# Designing a minibinder for a ShKT domain-containing protein

Our target was a ShKT domain-containing protein from Strongyloidoidea, or possibly one domain of it.

Target sequence: MPCCLETIGRNSCEEMSRTKPYAFEEKCENDPDFAIIQCCQTCQTSVKDYGLKIFKKGKKSKECFDRHAKKFCLQFLYRLGAWSGMQNNEMSCEGDSLPLAFRICRKTCGFCDRRLYINNNVSDYCKEREKKYLN

Starting binder: NRIADMLADFFKKLGQDDLVKQVEEYKKQAPNLSDAEKKETIEILLDYAAHYGRKAGVDISALNIAFFNQ

Predicted complex (target, then binder):
């Protein structure tokens, strides 16, 4: 599963929360990219619990879709180089482009698989890179 | 178009010519897009900006705050 990221920065997320608290909370609840990737710390999102909720129906969940064509998303997946050799198919789109993969190729990259969230399996990339994204 | 102009300038400064082209194509097609389609396209471009900005050590706070406050 993706780790709790704050890619647009803590100061930005806190400013948004302070100035427009209702709009901020709505995005924390209803926008998975905002809740997990952009402002996860400020939203106080449990990625495990949130993922189990929004991907309750797996690939059929409302929030499970690709924003680009399948052909493009397959190339995105392929460009990470090691998907045929990866032991965890649920985390097929890893590396520095994980935030992009979650937004634009969420379904194809396997982020909708409930097993990622049931087992609480954070990618090795996230374990090694957590402080880069959290700050 | 204000956010789009900021994005084009940002990508140009980073040498991301392909993303500059995507922003310019968006500006060309924007009159034919719904408000929802425009918002989604800009959100995707902002994520590209965040990705390449972080790699280059360039702050994107102004872009994200401007878009959030629209």
């Amino acid at each position: 599963m993706p780790c709790c990221l704050e890619t647009i920065g803590r100061n930005s997320c806190e400013e948004m929360s302070r100035t427009k608290p209702y709009a901020f909370e709505e995005k924390c609840e209803n926008d998975p990219d905002f809740a997990i990737i952009q402002c996860c710390q400020t939203c106080q999102t449990s990625v495990k619990d949130y993922g189990l909720k929004i991907f309750k129906k797996g690939k059929k969940s409302k929030e499970c879709f690709d924003r680009h064509a399948k052909k493009f998303c397959l190339q995105f997946l392929y460009r990470l180089g090691a998907w045929s050799g990866m032991q965890n198919n649920e985390m097929s789109c890893e590396g520095d482009s994980l935030p992009l993969a979650f937004r634009i190729c969420r379904k194809t990259c396997g982020f909708c698989d409930r097993r990622l969230y049931i087992n609480n399996n954070v990618s090795d990339y996230c374990k090694e890179r957590e402080k880069k994204y959290l700050n | 178009n204000r956010i789009a102009d900021m994005l084009a300038d940002f990508f140009k400064k980073l040498g991301q010519d392909d993303l500059v082209k995507q922003v310019e194509e968006y500006k060309k097609q924007a009159p034919n897009l719904s408000d929802a389609e425009k918002k989604e396209t800009i959100e995707i471009l902002l994520d590209y900006a965040a990705h390449y900005g972080r790699k280059a050590g360039v702050d994107i706070s102004a872009l994200n705050i401007a878009f959030f406050n629209q």

Every structure and outcome here came from computation, so take them as plausible predictions that have not been checked by measurement.

## 1. Glu40Arg and Ile65Tyr

The variant with Glu40Arg in the binder's third helix and Ile65Tyr in its fourth probably bound less strongly than the starting sequence, our first working design. Neither binder could be placed reliably on the target, so I have no contacts to explain the difference. Both mutations were dropped.

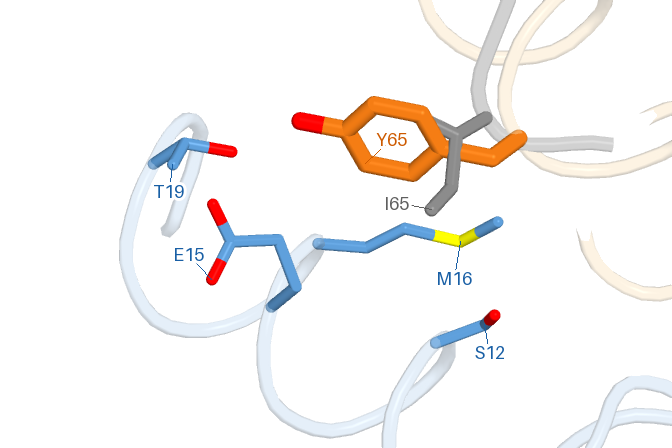
Ile65Tyr with target Ser12, Glu15, Met16 and Thr19, showing the old side chain in gray, the new one in orange and target residues in blue. The close-ups each come from a single predicted structure, whose polar contacts are dashed; only those that persist from model to model count as bonds in the text.

## 2. Asp47Gln and Tyr48Glu

Relative to the working design, Asp47Gln with Tyr48Glu was predicted to bind worse. The pair moved a negative charge one position along the third helix and removed an aromatic ring. With the binder's placement still uncertain, neither change could be blamed, and neither was kept.

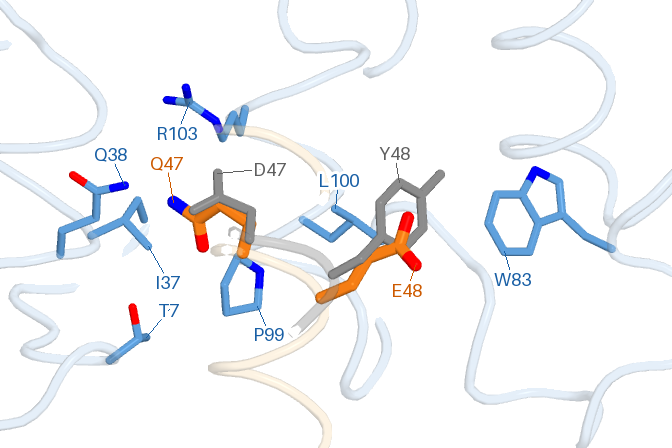
Asp47Gln and Tyr48Glu with target residues including Gln38, Trp83, Leu100 and Arg103.

## 3. Phe68Val

Setting Phe68Val against the working design, the predicted advantage went to the working design. A large aromatic side chain on the fourth helix became a small branched one, offering less surface to bury. No dependable structure showed whether that was the cause. Phenylalanine stayed.

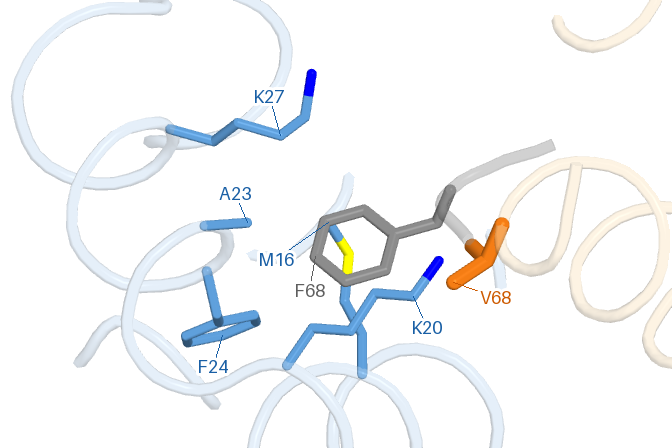
Phe68Val with target Met16, Lys20, Ala23, Phe24 and Lys27.

## 4. Glu43Gln and Ile44Ala

With Glu43Gln and Ile44Ala in place, modelled binding was weaker than for the working design. The third helix lost a charge and, next door, most of a hydrophobic side chain. Again the complex was too uncertain to interpret, and the pair was discarded.

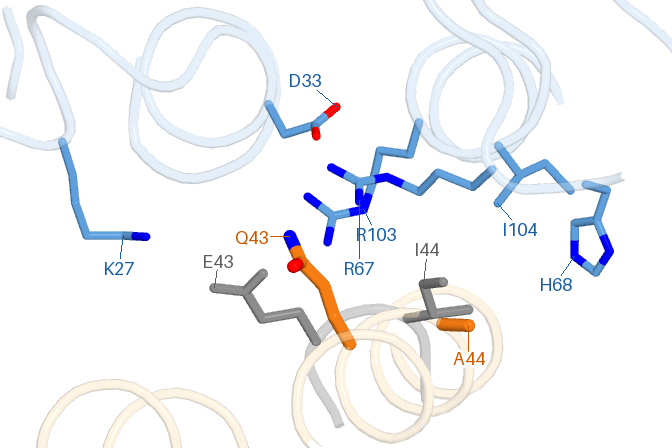
Glu43Gln and Ile44Ala with target residues including Lys27, Arg67, His68 and Arg103.

## 5. His51Phe

The His51Phe variant was expected to keep roughly the affinity of the working design. On the third helix, a ring that can form hydrogen bonds gave way to a nonpolar one. The binder still had no settled placement, and histidine was retained.

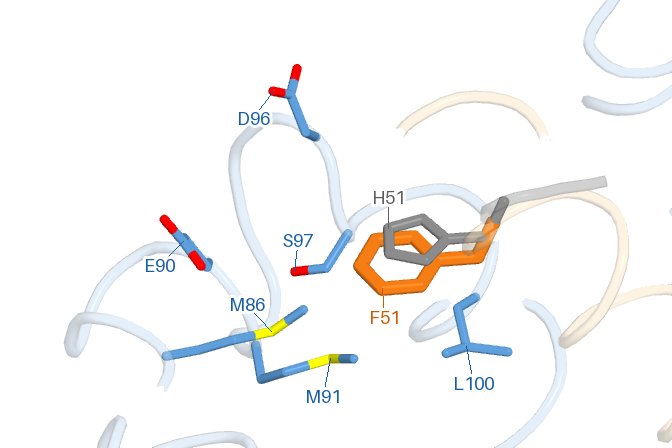
His51Phe with target residues including Met91, Asp96, Ser97 and Leu100.

## 6. Ile65Leu and Phe68Met

The design carrying Ile65Leu and Phe68Met bound less strongly in the prediction. Both fourth-helix positions stayed hydrophobic but changed shape. Without a trustworthy view of the interface I cannot say which mattered, and we stayed with the starting sequence.

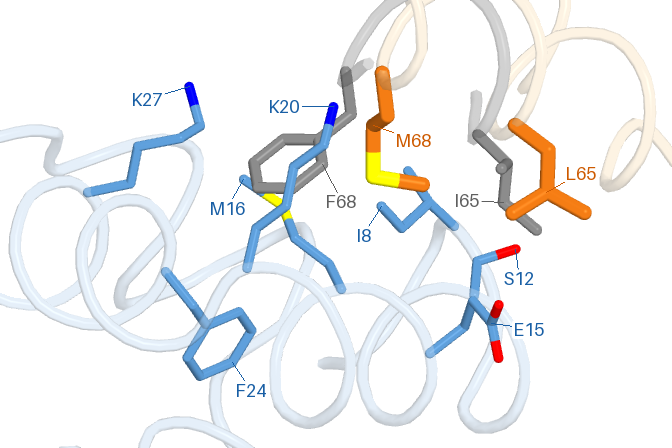
Ile65Leu and Phe68Met with target residues including Ser12, Met16 and Phe24.

## 7. Asp47Ser

Compared with the working design, Asp47Ser was predicted to bind far better, and it was carried forward. For the first time the binder had a credible placement, in which its third-helix Ser47 lay against target Arg103 and formed a hydrogen bond with it.

You might have expected aspartate to be the better partner for arginine. But a charged group is costly to strip of water, and my inference is that a small, neutral hydroxyl fitted this spot more cheaply.

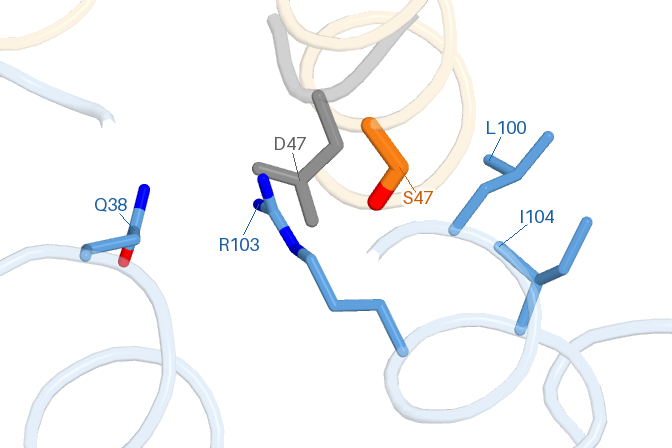
Asp47Ser with target Gln38, Leu100, Arg103 and Ile104.

## 8. Glu40Tyr and Lys55His

When Glu40Tyr and Lys55His were weighed against the working design, computed binding favored the working design, which stood. On the third helix, binder Glu40 had formed a salt bridge with target Arg67, and binder Lys55 another with target Asp96. The tyrosine only grazed target Phe65 and Arg67, while the histidine rested on Asp96 with a hydrogen bond. Losing the charge pairs plausibly hurt, though their shares could not be separated.

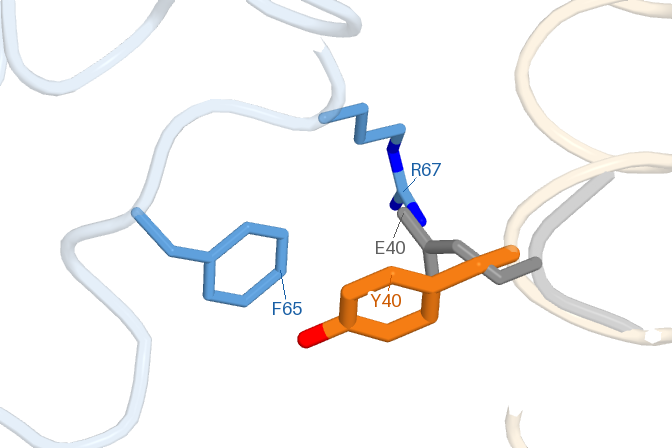
Glu40Tyr with target Phe65 and Arg67.

## 9. Ile60Tyr and Asn64His

With Ile60Tyr and Asn64His in the fourth helix, predicted binding was about the same as before. Binder Ile60 had only brushed target Thr7 and Ile8, whereas tyrosine lay against Thr7 and hydrogen-bonded to its backbone. Binder His64 kept the asparagine's contact with target Ile8 but lost its hydrogen bond to target Gln38. A gain and a loss may have cancelled, and the pair was not adopted.

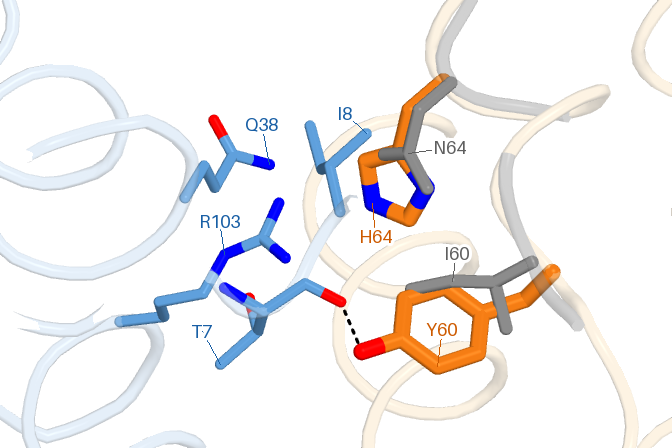
Ile60Tyr and Asn64His with target Thr7, Ile8, Gln38 and Arg103.

## 10. Tyr52Phe

The Tyr52Phe variant was predicted to have much the same affinity as the working design. This third-helix tyrosine had leaned on target Met91, and phenylalanine reached target Met86 as well. Methionines pack well against aromatic rings, so the ring may have mattered more than its hydroxyl. Tyrosine stayed.

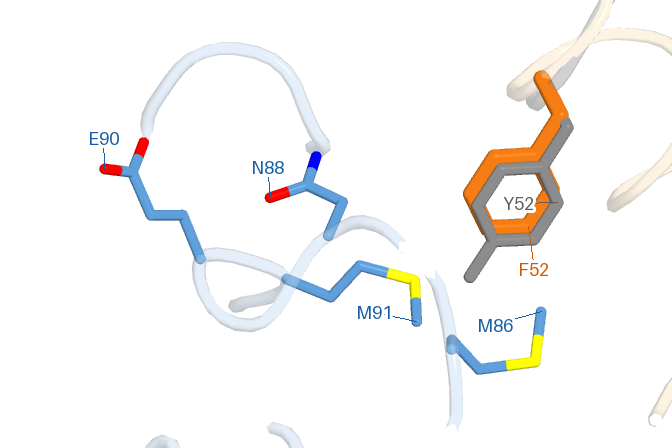
Tyr52Phe with target Met86, Asn88, Glu90 and Met91.

## 11. Arg2Pro and Ile60Tyr

The variant combining Arg2Pro and Ile60Tyr bound more strongly in the model, and became the working design. Binder position 2, in the first helix, made no lasting target contact before or after. Binder Tyr60 again replaced a glancing touch with packing against target Thr7 and a hydrogen bond to its backbone. Elsewhere, binder Lys55 lost its salt bridge to target Asp96. The tyrosine is the tempting explanation for the gain, but it never appeared alone.

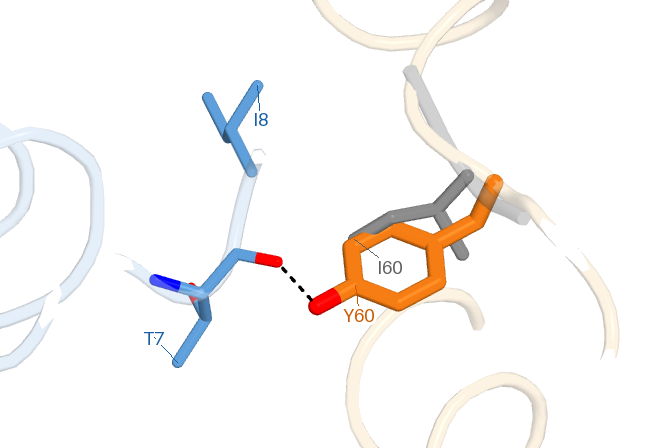
Ile60Tyr with target Thr7 and Ile8.

## 12. Tyr60Ile and Phe68His

Relative to the working design, Tyr60Ile with Phe68His was expected to bind far worse, and was rejected. Isoleucine gave up the hold on target Thr7. Further along the fourth helix, binder Phe68 had nestled among target Met16, Lys20, Ala23, Phe24 and Lys27. Histidine touched target Met16, Lys27 and Phe34, and hydrogen-bonded to Lys27 and Gln38. Those bonds may have been poor payment for lost hydrophobic packing, although either mutation could have contributed.

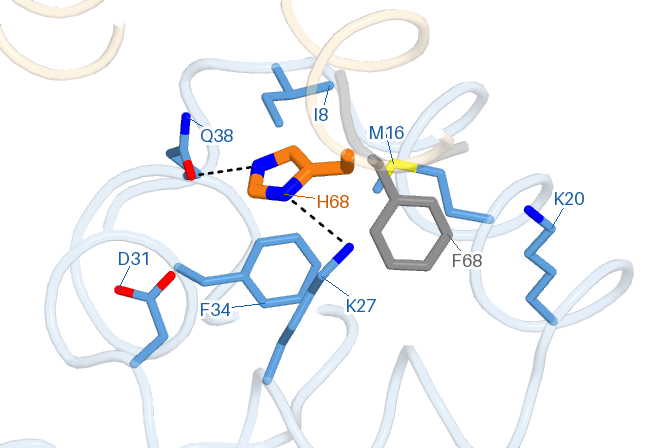
Phe68His with target residues including Met16, Lys27, Phe34 and Gln38.

## 13. Ser47Asp and Tyr60Ser

For Ser47Asp and Tyr60Ser versus the working design, the predicted advantage lay with the working design, so neither was kept. Binder Ser60 had no steady contact where tyrosine had held target Thr7. Binder Asp47 exchanged serine's hydrogen bond to target Arg103 for a salt bridge, and added a hydrogen bond to target Gln38. Other contacts shifted too, with binder Ile44 leaving target His68 and binder Tyr48 leaving target Ile104. Notice that a new salt bridge did not guarantee a better design.

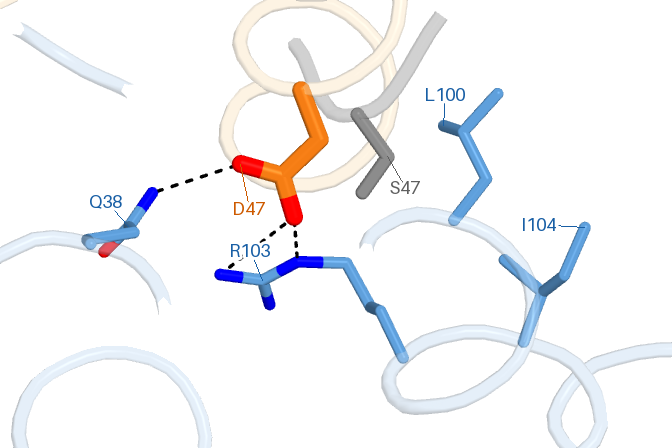
Ser47Asp with target Gln38, Leu100, Arg103 and Ile104.

## 14. Ile3Val and Phe67Tyr

The design with Ile3Val and Phe67Tyr was predicted to gain affinity, and both mutations were carried forward. One trimmed a side chain in the first helix, and the other added a hydroxyl in the fourth. Neither position steadily touched the target before or after, so the contacts left this gain unexplained.

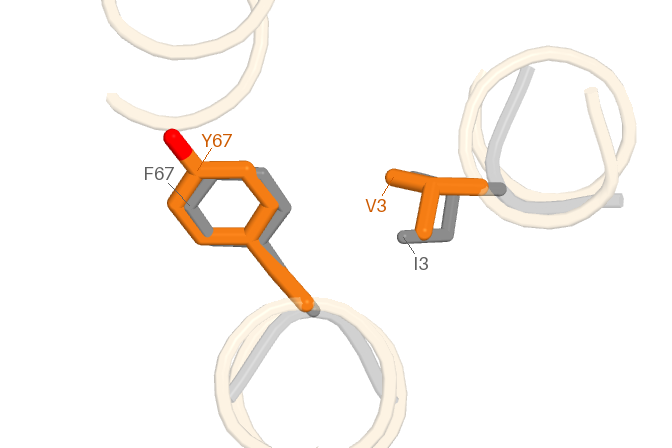
Ile3Val and Phe67Tyr, with no target residue near enough to draw.

## 15. Ile44Val and Asn64His

With Ile44Val and Asn64His in place, computed binding was stronger, and this became the working design. Binder Ile44 had pressed against target Arg67 and His68; the smaller valine only skimmed those two and target Arg103 and Ile104. Binder His64 again stayed against target Ile8 without the bond to Gln38.

Meanwhile binder Glu43 left target Arg67 and the like-charged Asp33 and gained a salt bridge with target Lys27, and binder Ser47 lost its packing against target Arg103. Better charge pairing may explain the result, but I cannot assign it to either mutation.

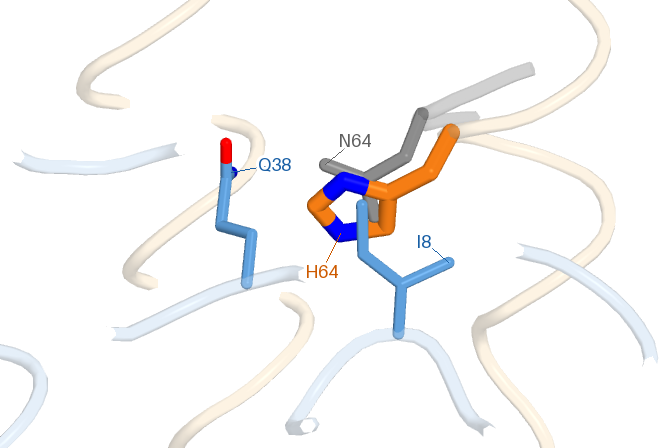
Asn64His with target Ile8 and Gln38.

## 16. Arg54Glu

The Arg54Glu variant was predicted to bind far less strongly, so arginine stayed. From the third helix, binder Arg54 had rested on target Pro99, while glutamate scarcely reached target Tyr125. Some packing appeared elsewhere, but the bridge from binder Glu43 to target Lys27 vanished. The shorter side chain, the reversed charge or both may have unsettled the interface.

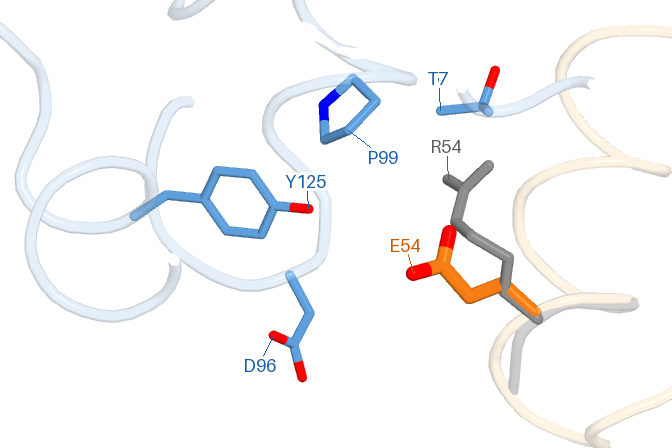
Arg54Glu with target Thr7, Asp96, Pro99 and Tyr125.

## 17. Asp18Arg and Lys21Ala

Compared with the working design, Asp18Arg with Lys21Ala bound worse in the model, and was set aside. Neither second-helix position had been in steady contact with the target, and afterwards the arginine merely brushed target Trp83. Binder Tyr52 lost its contact with target Met91, which hinted at an indirect cost.

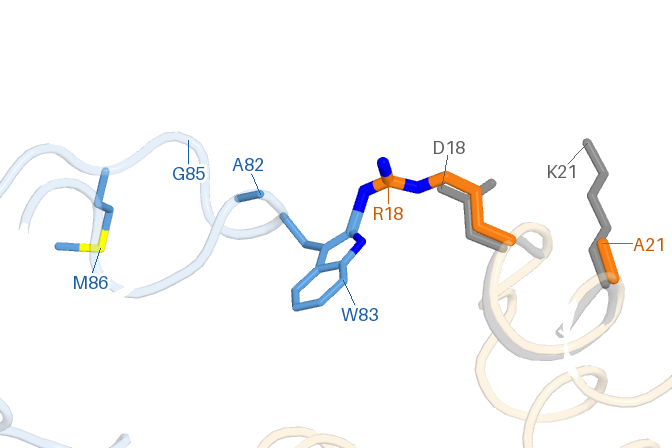
Asp18Arg and Lys21Ala with target Ala82, Trp83, Gly85 and Met86.

## 18. Asn1Asp and Lys21Ala

Setting Asn1Asp and Lys21Ala against the working design, predicted binding favored the working design, and both were dropped. The binder's first residue and its second-helix position 21 had no lasting target contact in either form, so the interface offered no explanation. Lys21Ala had now appeared in two losing pairs, though never by itself.

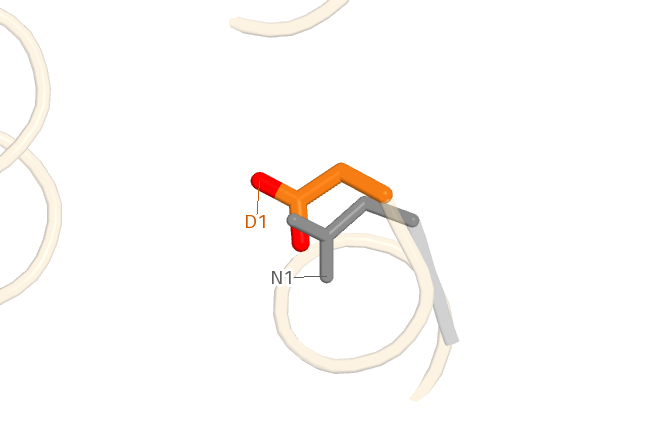
Asn1Asp, with no target residue close enough to show.

## 19. Gln22Asn and Glu37Gln

The variant with Gln22Asn and Glu37Gln was expected to keep about the same affinity. A second-helix amide was shortened and a third-helix charge removed, neither in steady contact with the target before or after. The working design stood.

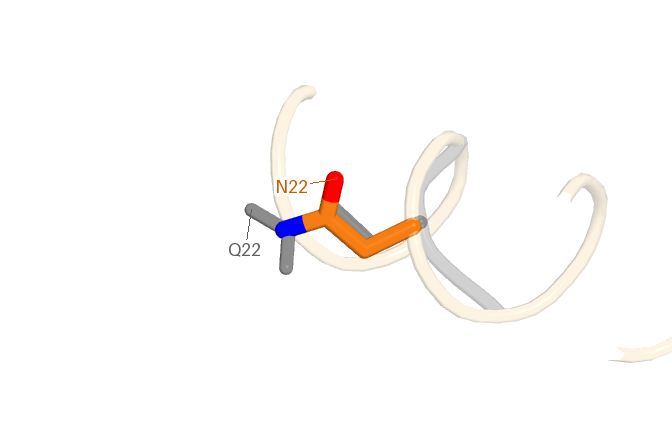
Gln22Asn, with no target residue within drawing range.

## What the predictions favored

The best design was design 15, predicted to bind far better than the start and with a well-defined interface. It carried Arg2Pro, Ile3Val, Ile44Val, Asp47Ser, Ile60Tyr, Asn64His and Phe67Tyr.

Final binder: NPVADMLADFFKKLGQDDLVKQVEEYKKQAPNLSDAEKKETIEVLLSYAAHYGRKAGVDYSALHIAYFNQ

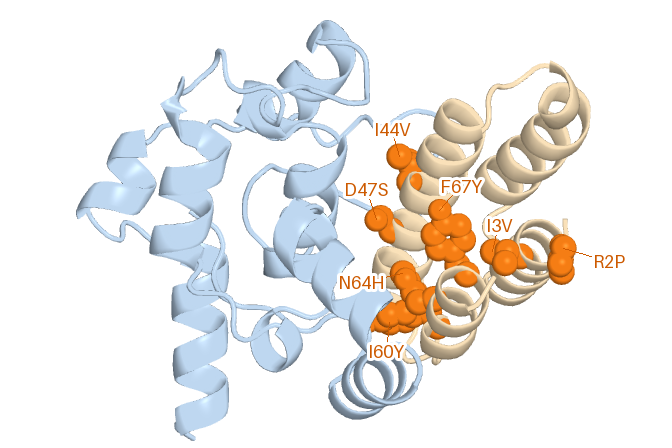
The final complex, with the target pale blue, the binder pale orange and side chains that differ from the start as orange spheres.

So what did this target want? The binder's third and fourth helices carried most of the modelled interface. The clearest preferences, each from a single mutation, were a small, neutral serine at binder position 47 facing target Arg103, and a long, positive arginine at 54 against target Pro99.

The predictions also favored designs with aromatic rings on the fourth helix: Tyr60 reaching the backbone of target Thr7, and Phe68 on the patch around target Met16 and Phe24. Between them, binder His64 and Ile65 met target Ile8 and Ser12. On the third helix, binder Tyr48, His51 and Tyr52 covered a surface including target Trp83, Met86, Met91 and Leu100, with phenylalanine tolerated at 52. Acidic side chains completed the picture, with binder Glu40 pairing with target Arg67, and binder Glu43 with target Lys27 and Arg103.

The predictions argued against an acid at binder position 47 or 54. Less firmly, since the evidence came from paired mutations or uncertain structures, they also argued against replacing the binder's Glu40, Tyr60 or Phe68.